User: The target is the gamma subunit of citrate lyase from Zymobacter palmae.

Target sequence: MRPLMTQQTSAHAGSLESCDILVTLERCPVGQGRTLQLNIAMPELYGEHIHALIEHHLDQLGLHDVRVTAEDKGALDATILARLDTAFMRLTASAA

Starting minibinder: MSLYEKRKIEFEKFLKKMKKLAKKKGLSDKDYEKVAKDYSDIFEEEKGEMLDLIMKMMKRALGV

Predicted structure:
Amino acid sequence: MRPLMTQQTSAHAGSLESCDILVTLERCPVGQGRTLQLNIAMPELYGEHIHALIEHHLDQLGLHDVRVTAEDKGALDATILARLDTAFMRLTASAA
Amino acid sequence: MSLYEKRKIEFEKFLKKMKKLAKKKGLSDKDYEKVAKDYSDIFEEEKGEMLDLIMKMMKRALGV
Repeated sequence: MRPLMTQQTSAHAGSLESCDILVTLERCPVGQGRTLQLNIAMPELYGEHIHALIEHHLDQLGLHDVRVTAEDKGALDATILARLDTAFMRLTASAA
Repeated sequence: MSLYEKRKIEFEKFLKKMKKLAKKKGLSDKDYEKVAKDYSDIFEEEKGEMLDLIMKMMKRALGV
């Protein structure tokens, strides 16, 4: 018997504007693990930092079987975390 | 006073406190408002139902 997918399996927050980041979270089947696809504005300068920041925050949110897509246009750390939180809250809301 | 109105007042007081703390950490007003807007949007989307979680998450995001 296949488990019912309750749907919506994705949510987003943010924008492609300057100093912002567009974050999409997509649920994945249990056991698939975490997939990060990050397009960072200044990857050689901030790539490792932003990658670690996102990984750490996802751990705090308890998100393991998830696909994270992020398009960074120079967001500050606080903005990145806010967009992750917002997408997370939207992802956990009941589907209509 | 409704439960929503009571939670809105509490959230507005919290936002004032967070703005002061964010400024002390060097966040510009523009950057603070960018962060605060997201949590305000979620507060309204959820009709104040998840206020404690929203406040906890926002403090963590701001590092305060």

Model: All structures and changes in binding here are computed predictions, not measurements.

User: What happens on mutating the binder's Asp38 to Tyr?

Model: Predicted binding is greatly reduced. Asp38, on binder helix 2, forms a salt bridge with target Arg83 and a hydrogen bond to target Thr86. Tyrosine replaces that compact charge with a bulky ring, which probably explains why the variant has no reliable placement on the target. The starting design remains the incumbent, the design each new variant is made from.

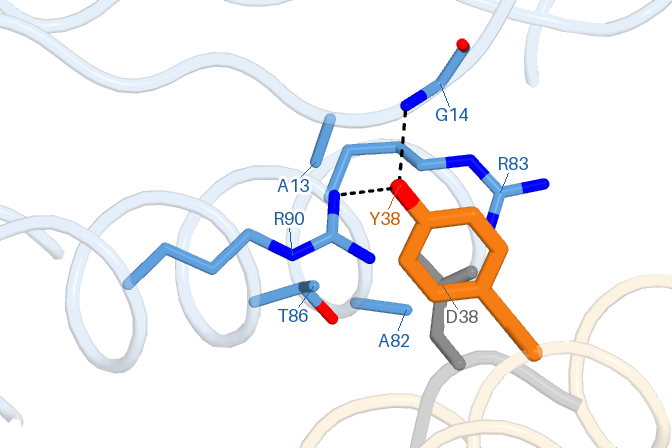
Asp38 to Tyr, with the old side chain gray, the new one orange, and target residues including Arg83 and Thr86 blue. Throughout, dashed lines are the polar contacts of just the one model drawn; some don't hold up in repeat predictions, and the text doesn't count them.

User: What about Ile54 to Lys with Arg60 to Tyr?

Model: Computed binding goes down sharply. Both sit on helix 3, where Ile54 grazes target Met89 and Arg60 brushes target His57, Gln60 and Leu81. Such light contacts do not explain the loss, and the new complex is too uncertain to interpret.

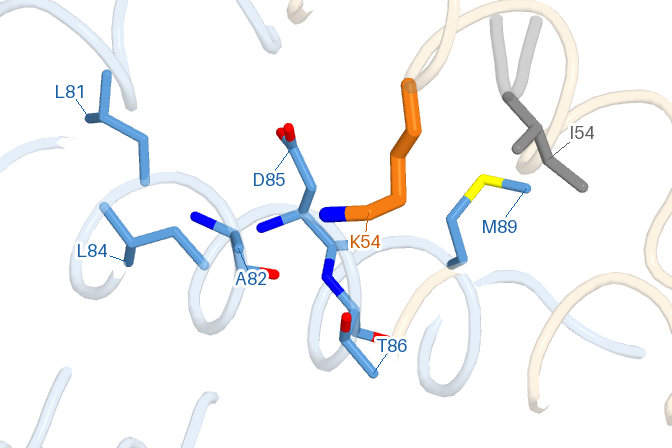
Ile54 to Lys, overlaid on the incumbent's pose, near target Asp85 and Met89.

User: And Lys17 to Leu with Ala61 to Ile?

Model: This variant is predicted to bind far worse. Lys17, on helix 1, has no lasting target contact, while Ala61, on helix 3, rests against target Leu81. Isoleucine may crowd that spot, but neither mutation is tested alone.

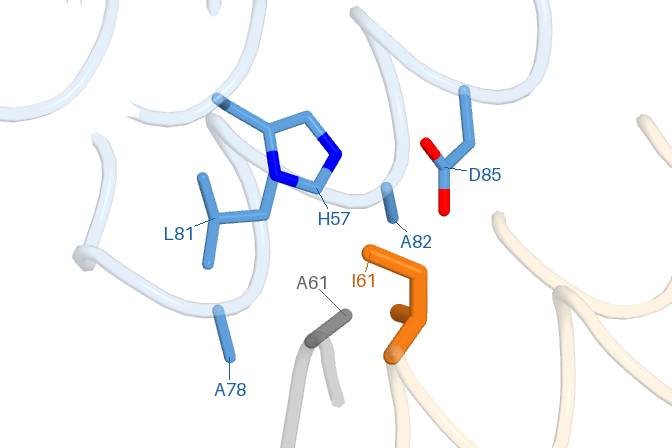
Ala61 to Ile near target Ala78 and Leu81.

User: How do Lys34 to Arg, Asp38 to Phe and Ala61 to Leu fare together?

Model: They bring a large predicted loss. In the incumbent, Lys34 on helix 2 hydrogen-bonds to the backbone of target Cys19. Arginine keeps its charge, but Phe38 cannot pair with target Arg83 as aspartate does, and Leu61 adds bulk beside target Leu81. The earlier tyrosine result makes position 38 a plausible culprit.

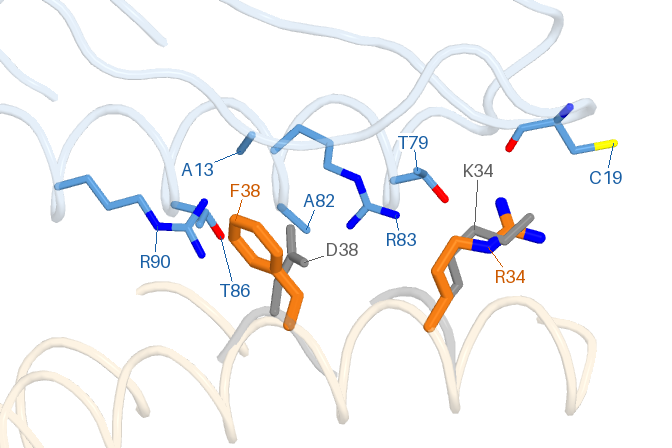
Asp38 to Phe and Lys34 to Arg, overlaid near target Cys19, Arg83 and Thr86.

User: What does Tyr39 to Leu do?

Model: It is expected to hurt badly. Tyr39, on helix 2, lies against target Ala82 and Asp85 and hydrogen-bonds to that aspartate. Leucine offers neither the flat ring nor the hydroxyl, and either absence could explain why no dependable complex emerges.

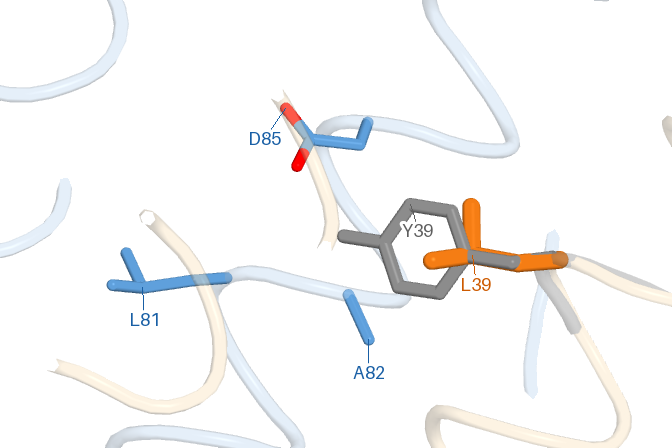
Tyr39 to Leu, overlaid near target Ala82 and Asp85.

User: What about Val35 to Ala, Tyr39 to Trp and Arg60 to Leu?

Model: Predicted binding falls steeply. Val35, on helix 2, covers target Ala78 and Ala82, and alanine would fill less of that nonpolar patch. Tryptophan stays aromatic but changes the shape and hydrogen-bond donor facing target Asp85, while Leu60 removes a peripheral charge. Their effects cannot be separated.

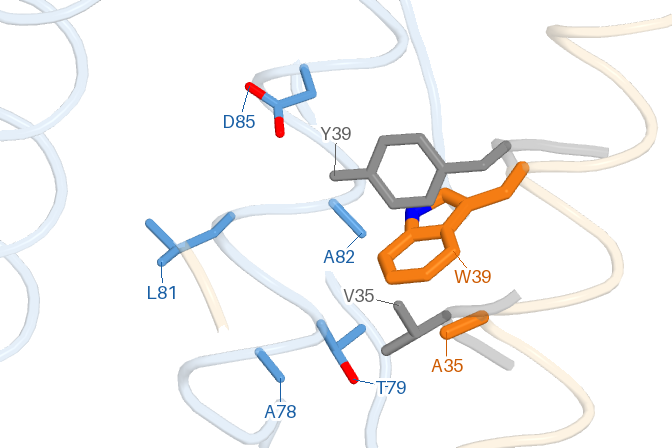
Tyr39 to Trp and Val35 to Ala, overlaid near target Ala78, Ala82 and Asp85.

User: And Tyr39 to Phe alone?

Model: It is predicted to bind much worse. Phenylalanine keeps the ring and lacks only the hydroxyl, yet the binder no longer docks convincingly. This suggests that the hydrogen bond to target Asp85 is central to what Tyr39 contributes.

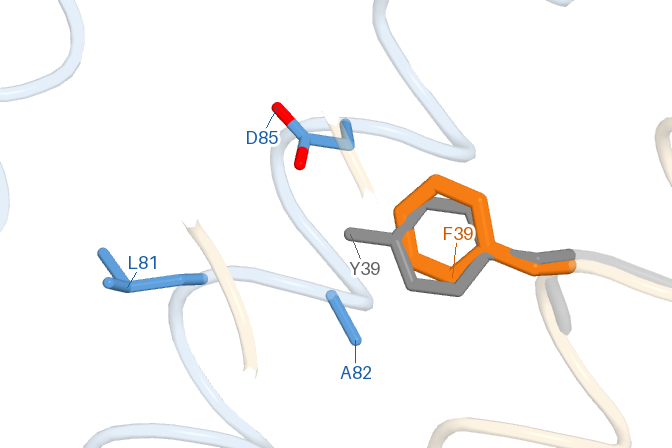
Tyr39 to Phe, overlaid near target Ala82 and Asp85.

User: What if Tyr39 to Leu is paired with Ala61 to Lys?

Model: Computed binding again drops far below the incumbent's. Leu39 gives up the hydrogen bond to target Asp85, and Lys61 would put a long, charged chain beside target Leu81. Since Leu39 alone gives a large predicted loss, this says little about the lysine.

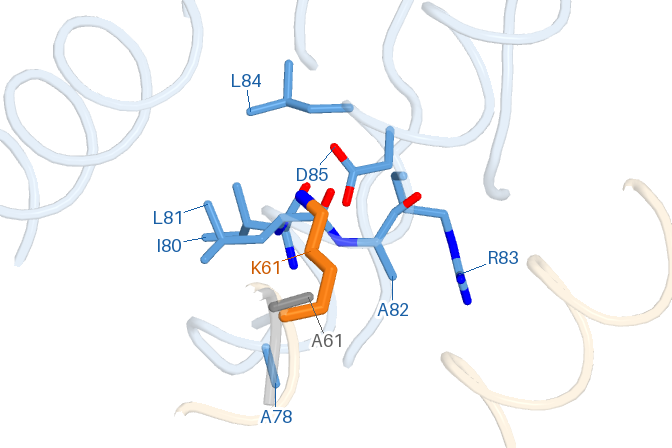
Ala61 to Lys, overlaid near target Leu81 and Asp85.

User: How does Ile42 to Asp fare?

Model: The predicted loss is large. Ile42, on helix 2, nestles among target Thr86, Met89 and Arg90. Aspartate might seem a partner for the arginine, but losing hydrophobic contact and partly burying a charge probably cost more than any attraction returns.

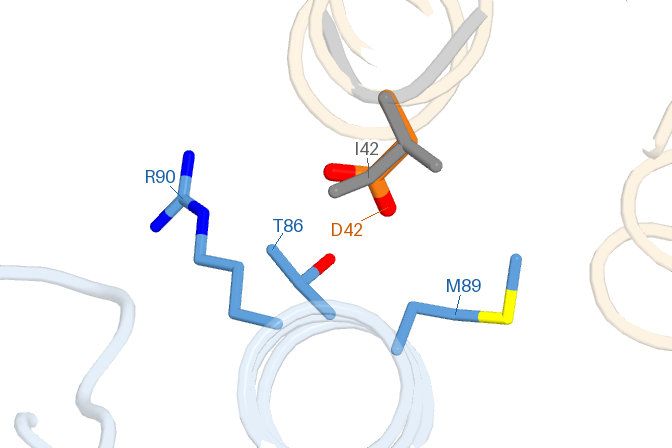
Ile42 to Asp, overlaid near target Thr86, Met89 and Arg90.

User: What does Leu21 to Glu do?

Model: Predicted binding is greatly improved, and this variant becomes the incumbent. Position 21, on helix 1, makes no persistent target contact with either side chain, so the contacts do not explain the gain. An indirect effect on how the binder's helices sit together is possible.

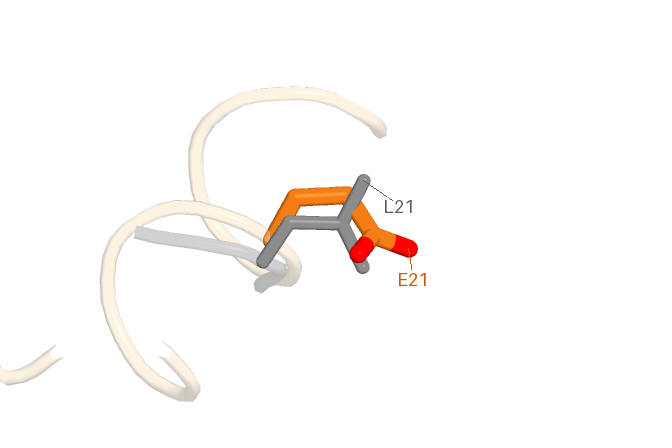
Leu21 to Glu, with no target residue close enough to be drawn.

User: With Glu21 in place, what about Asp31 to Leu, Val35 to Ser and Asp38 to Ser?

Model: Together they are expected to hurt severely. Along helix 2, Leu31 keeps the contact with target Leu76 and adds Ala78, but Ser35 only skims target Ala82. Ser38 hydrogen-bonds to target Arg83 and Thr86, yet the salt bridge is gone. Binder Lys34 also loses its bond to target Cys19 and sits near the like-charged Arg83. Poorer packing and charge pairing plausibly outweigh the new contacts.

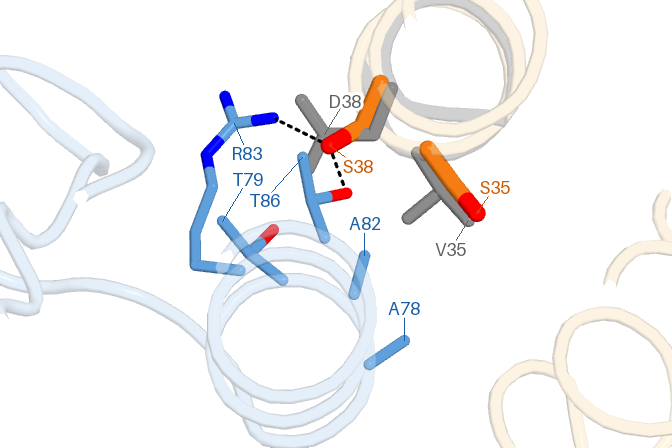
Asp38 to Ser and Val35 to Ser near target Ala82, Arg83 and Thr86.

User: And Leu27 to Met with Tyr39 to Val?

Model: Computed binding goes down a long way. Leu27, in a loop, has only a glancing contact with target Ala78. Valine at 39 is the likelier cause, since it cannot hydrogen-bond to target Asp85, though there is no trustworthy complex to inspect.

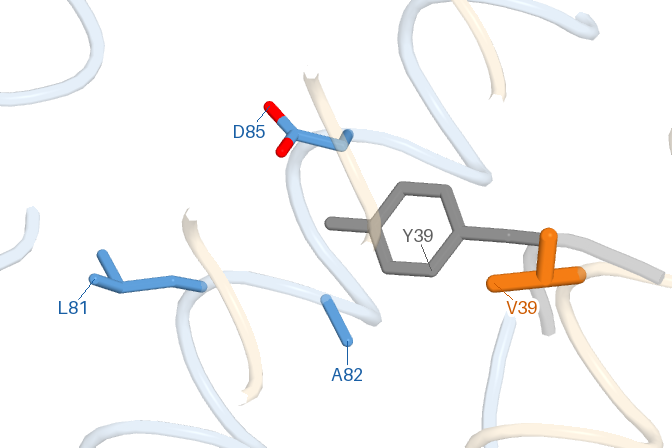
Tyr39 to Val near target Leu81, Ala82 and Asp85.

User: What about Asp31 to Gly with Ile54 to Lys?

Model: This pair is predicted to bind far worse. Glycine removes the side chain that meets target Leu76 and may loosen helix 2. Lys54 appears in a second heavy loss, hinting that this position prefers a nonpolar residue, but both variants carry another mutation.

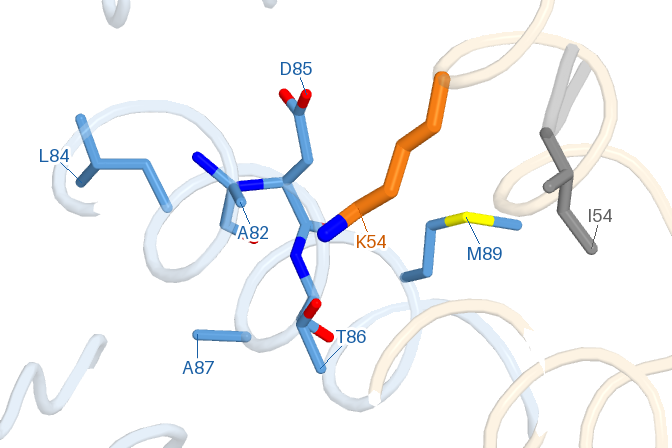
Ile54 to Lys, overlaid near target Asp85, Thr86 and Met89.

User: How do Lys34 to Glu, Ile42 to Met and Lys47 to Ala fare?

Model: Predicted binding is improved, and all three join Glu21 in the incumbent. Met42 stays against target Thr86 and Met89 while trading Arg90 for Asp85, and binder Glu46 now meets target Met89. Glu34 gives up lysine's contacts with target Cys19 and Thr79 and only brushes Arg83, though its negative charge may suit that neighbor better. Loop position 47 has no stable target contact before or after.

Some packing is lost, between binder Val35 and target Ala82, and between binder Asp38 and target Arg83 and Thr86. No single mutation can take credit for the net gain.

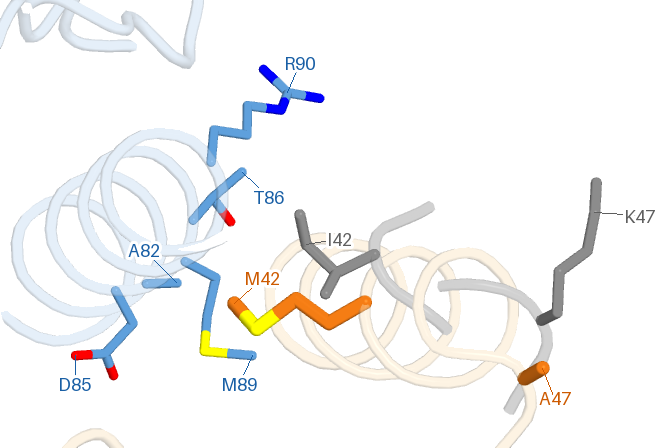
Ile42 to Met and Lys47 to Ala, shown with target Asp85, Thr86 and Met89.

User: From there, what about Val35 to Ile, Tyr39 to Phe and Met42 to Val?

Model: They give a large predicted loss. Ile35 adds bulk by target Ala78, and Val42 has less reach toward target Met89. Phe39 again removes the hydroxyl that bonds to target Asp85, which may be enough by itself.

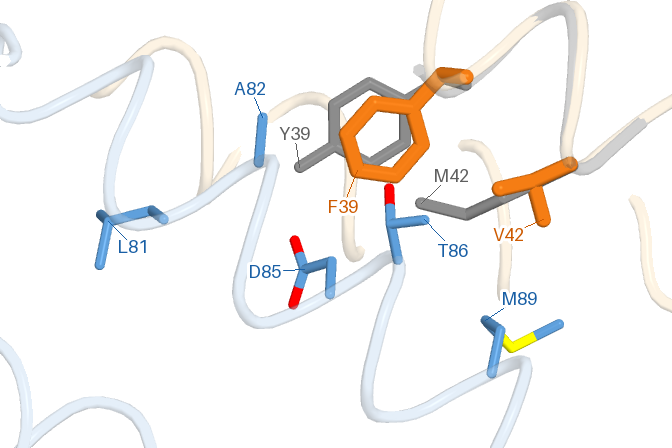
Met42 to Val and Tyr39 to Phe, overlaid near target Ala82, Asp85 and Met89.

User: And Tyr39 to Arg?

Model: Predicted binding is sharply reduced. Arginine could in principle pair with target Asp85, but the binder finds no convincing fit. The site seems to need tyrosine's particular geometry, a rigid ring over target Ala82 holding a hydroxyl toward the aspartate.

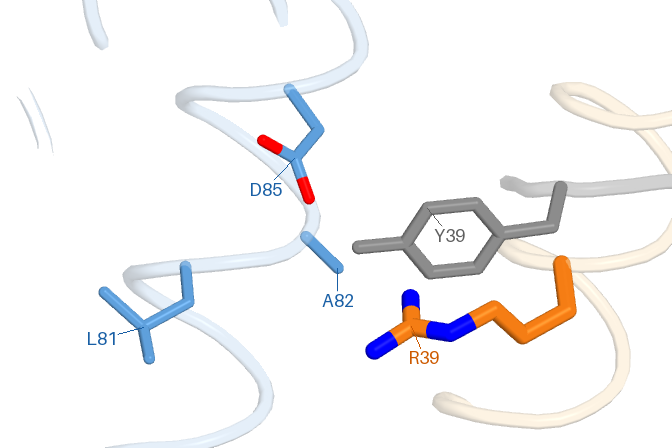
Tyr39 to Arg, overlaid near target Ala82 and Asp85.

User: What do Met57 to Phe and Leu62 to Gly do?

Model: They are expected to hurt greatly. Met57, on helix 3, fits against target Asp85, Phe88 and Met89, where a rigid ring may not settle as a flexible chain can. Leu62 only grazes target Ala78, but glycine could fray the helix end. Either may contribute.

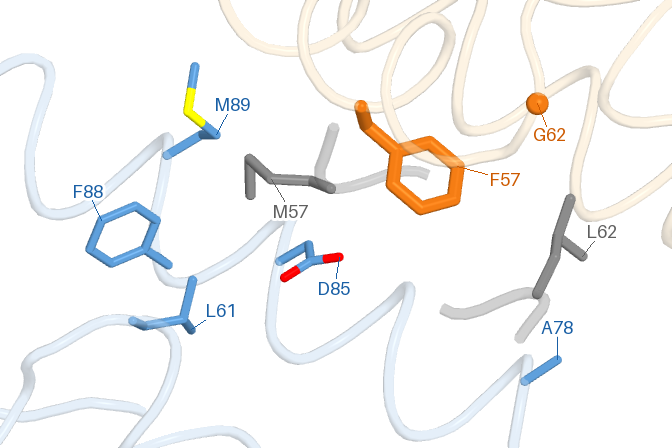
Met57 to Phe and Leu62 to Gly, overlaid near target Ala78, Phe88 and Met89.

User: What about Arg7 to Asn with Met50 to Gln?

Model: Computed binding goes up, so both are carried into the incumbent. Position 7, on helix 1, has no sustained target contact in either form. In the loop before helix 3, Gln50 leans on target Met89 as methionine does, and binder Asp38 regains its packing against target Arg83. Glutamine has similar length with a polar tip that may tolerate solvent better, but the contacts do not reveal which mutation helps.

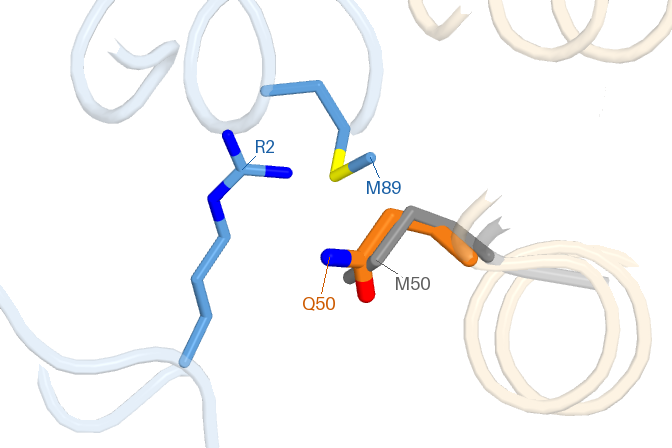
Met50 to Gln near target Arg2 and Met89.

User: And Met57 to Tyr?

Model: It is predicted to bind much worse, so the incumbent stands. Methionine's fit against target Asp85, Phe88 and Met89 gives way to an uncertain complex. This single mutation, consistent with the Phe57 variant, suggests that an aromatic ring is too bulky or rigid here.

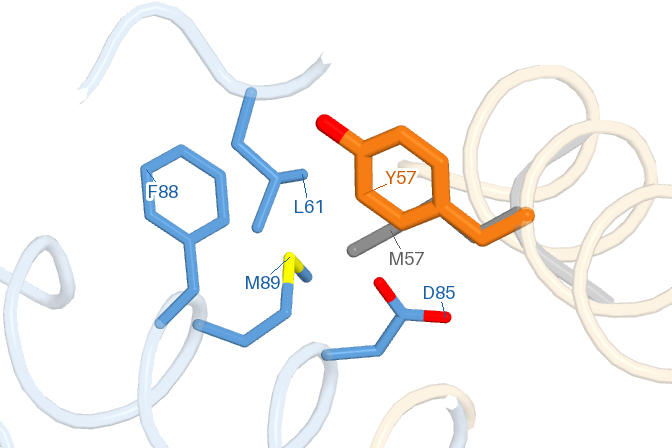
Met57 to Tyr near target Asp85, Phe88 and Met89.

User: Which design comes out best overall?

Model: The one carrying Arg7 to Asn, Leu21 to Glu, Lys34 to Glu, Ile42 to Met, Lys47 to Ala and Met50 to Gln. It is predicted to bind far better than the start, with a confidently modelled interface.

Final sequence: MSLYEKNKIEFEKFLKKMKKEAKKKGLSDKDYEEVAKDYSDMFEEEAGEQLDLIMKMMKRALGV

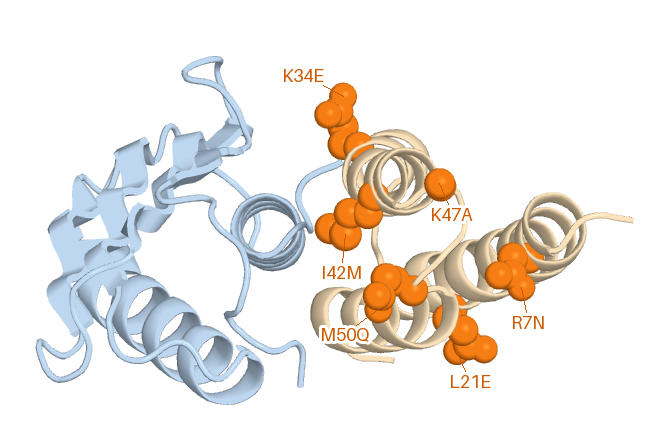
The final complex, with the target pale blue, the binder pale orange, and side chains that differ from the start as orange spheres.

User: What does this target want from a binder?

Model: The predictions favor binder helices 2 and 3 lying along the target helix that spans Ala78 to Arg90. Acidic side chains meet its arginines: in the final model, binder Glu34 and Asp38 form salt bridges with target Arg83, and binder Glu45 with target Arg90. Binder position 39 favors tyrosine, hydrogen-bonded to target Asp85.

Nonpolar side chains supply much of the remaining fit, with binder Val35 against target Ala78, and binder Met42, Leu53 and Met57 around target Met89. Polar residues suit the edges, including binder Gln50 and Arg60, the latter hydrogen-bonding to target Gln60. Binder Glu21 is strongly favored despite lacking a steady contact.

The clearest things to avoid in the binder are replacing Tyr39, putting an aromatic ring at 38 or 57, and placing aspartate at 42. Lysine at 54 and larger residues at 61 also look unfavorable in the predictions, though they appear only alongside other mutations.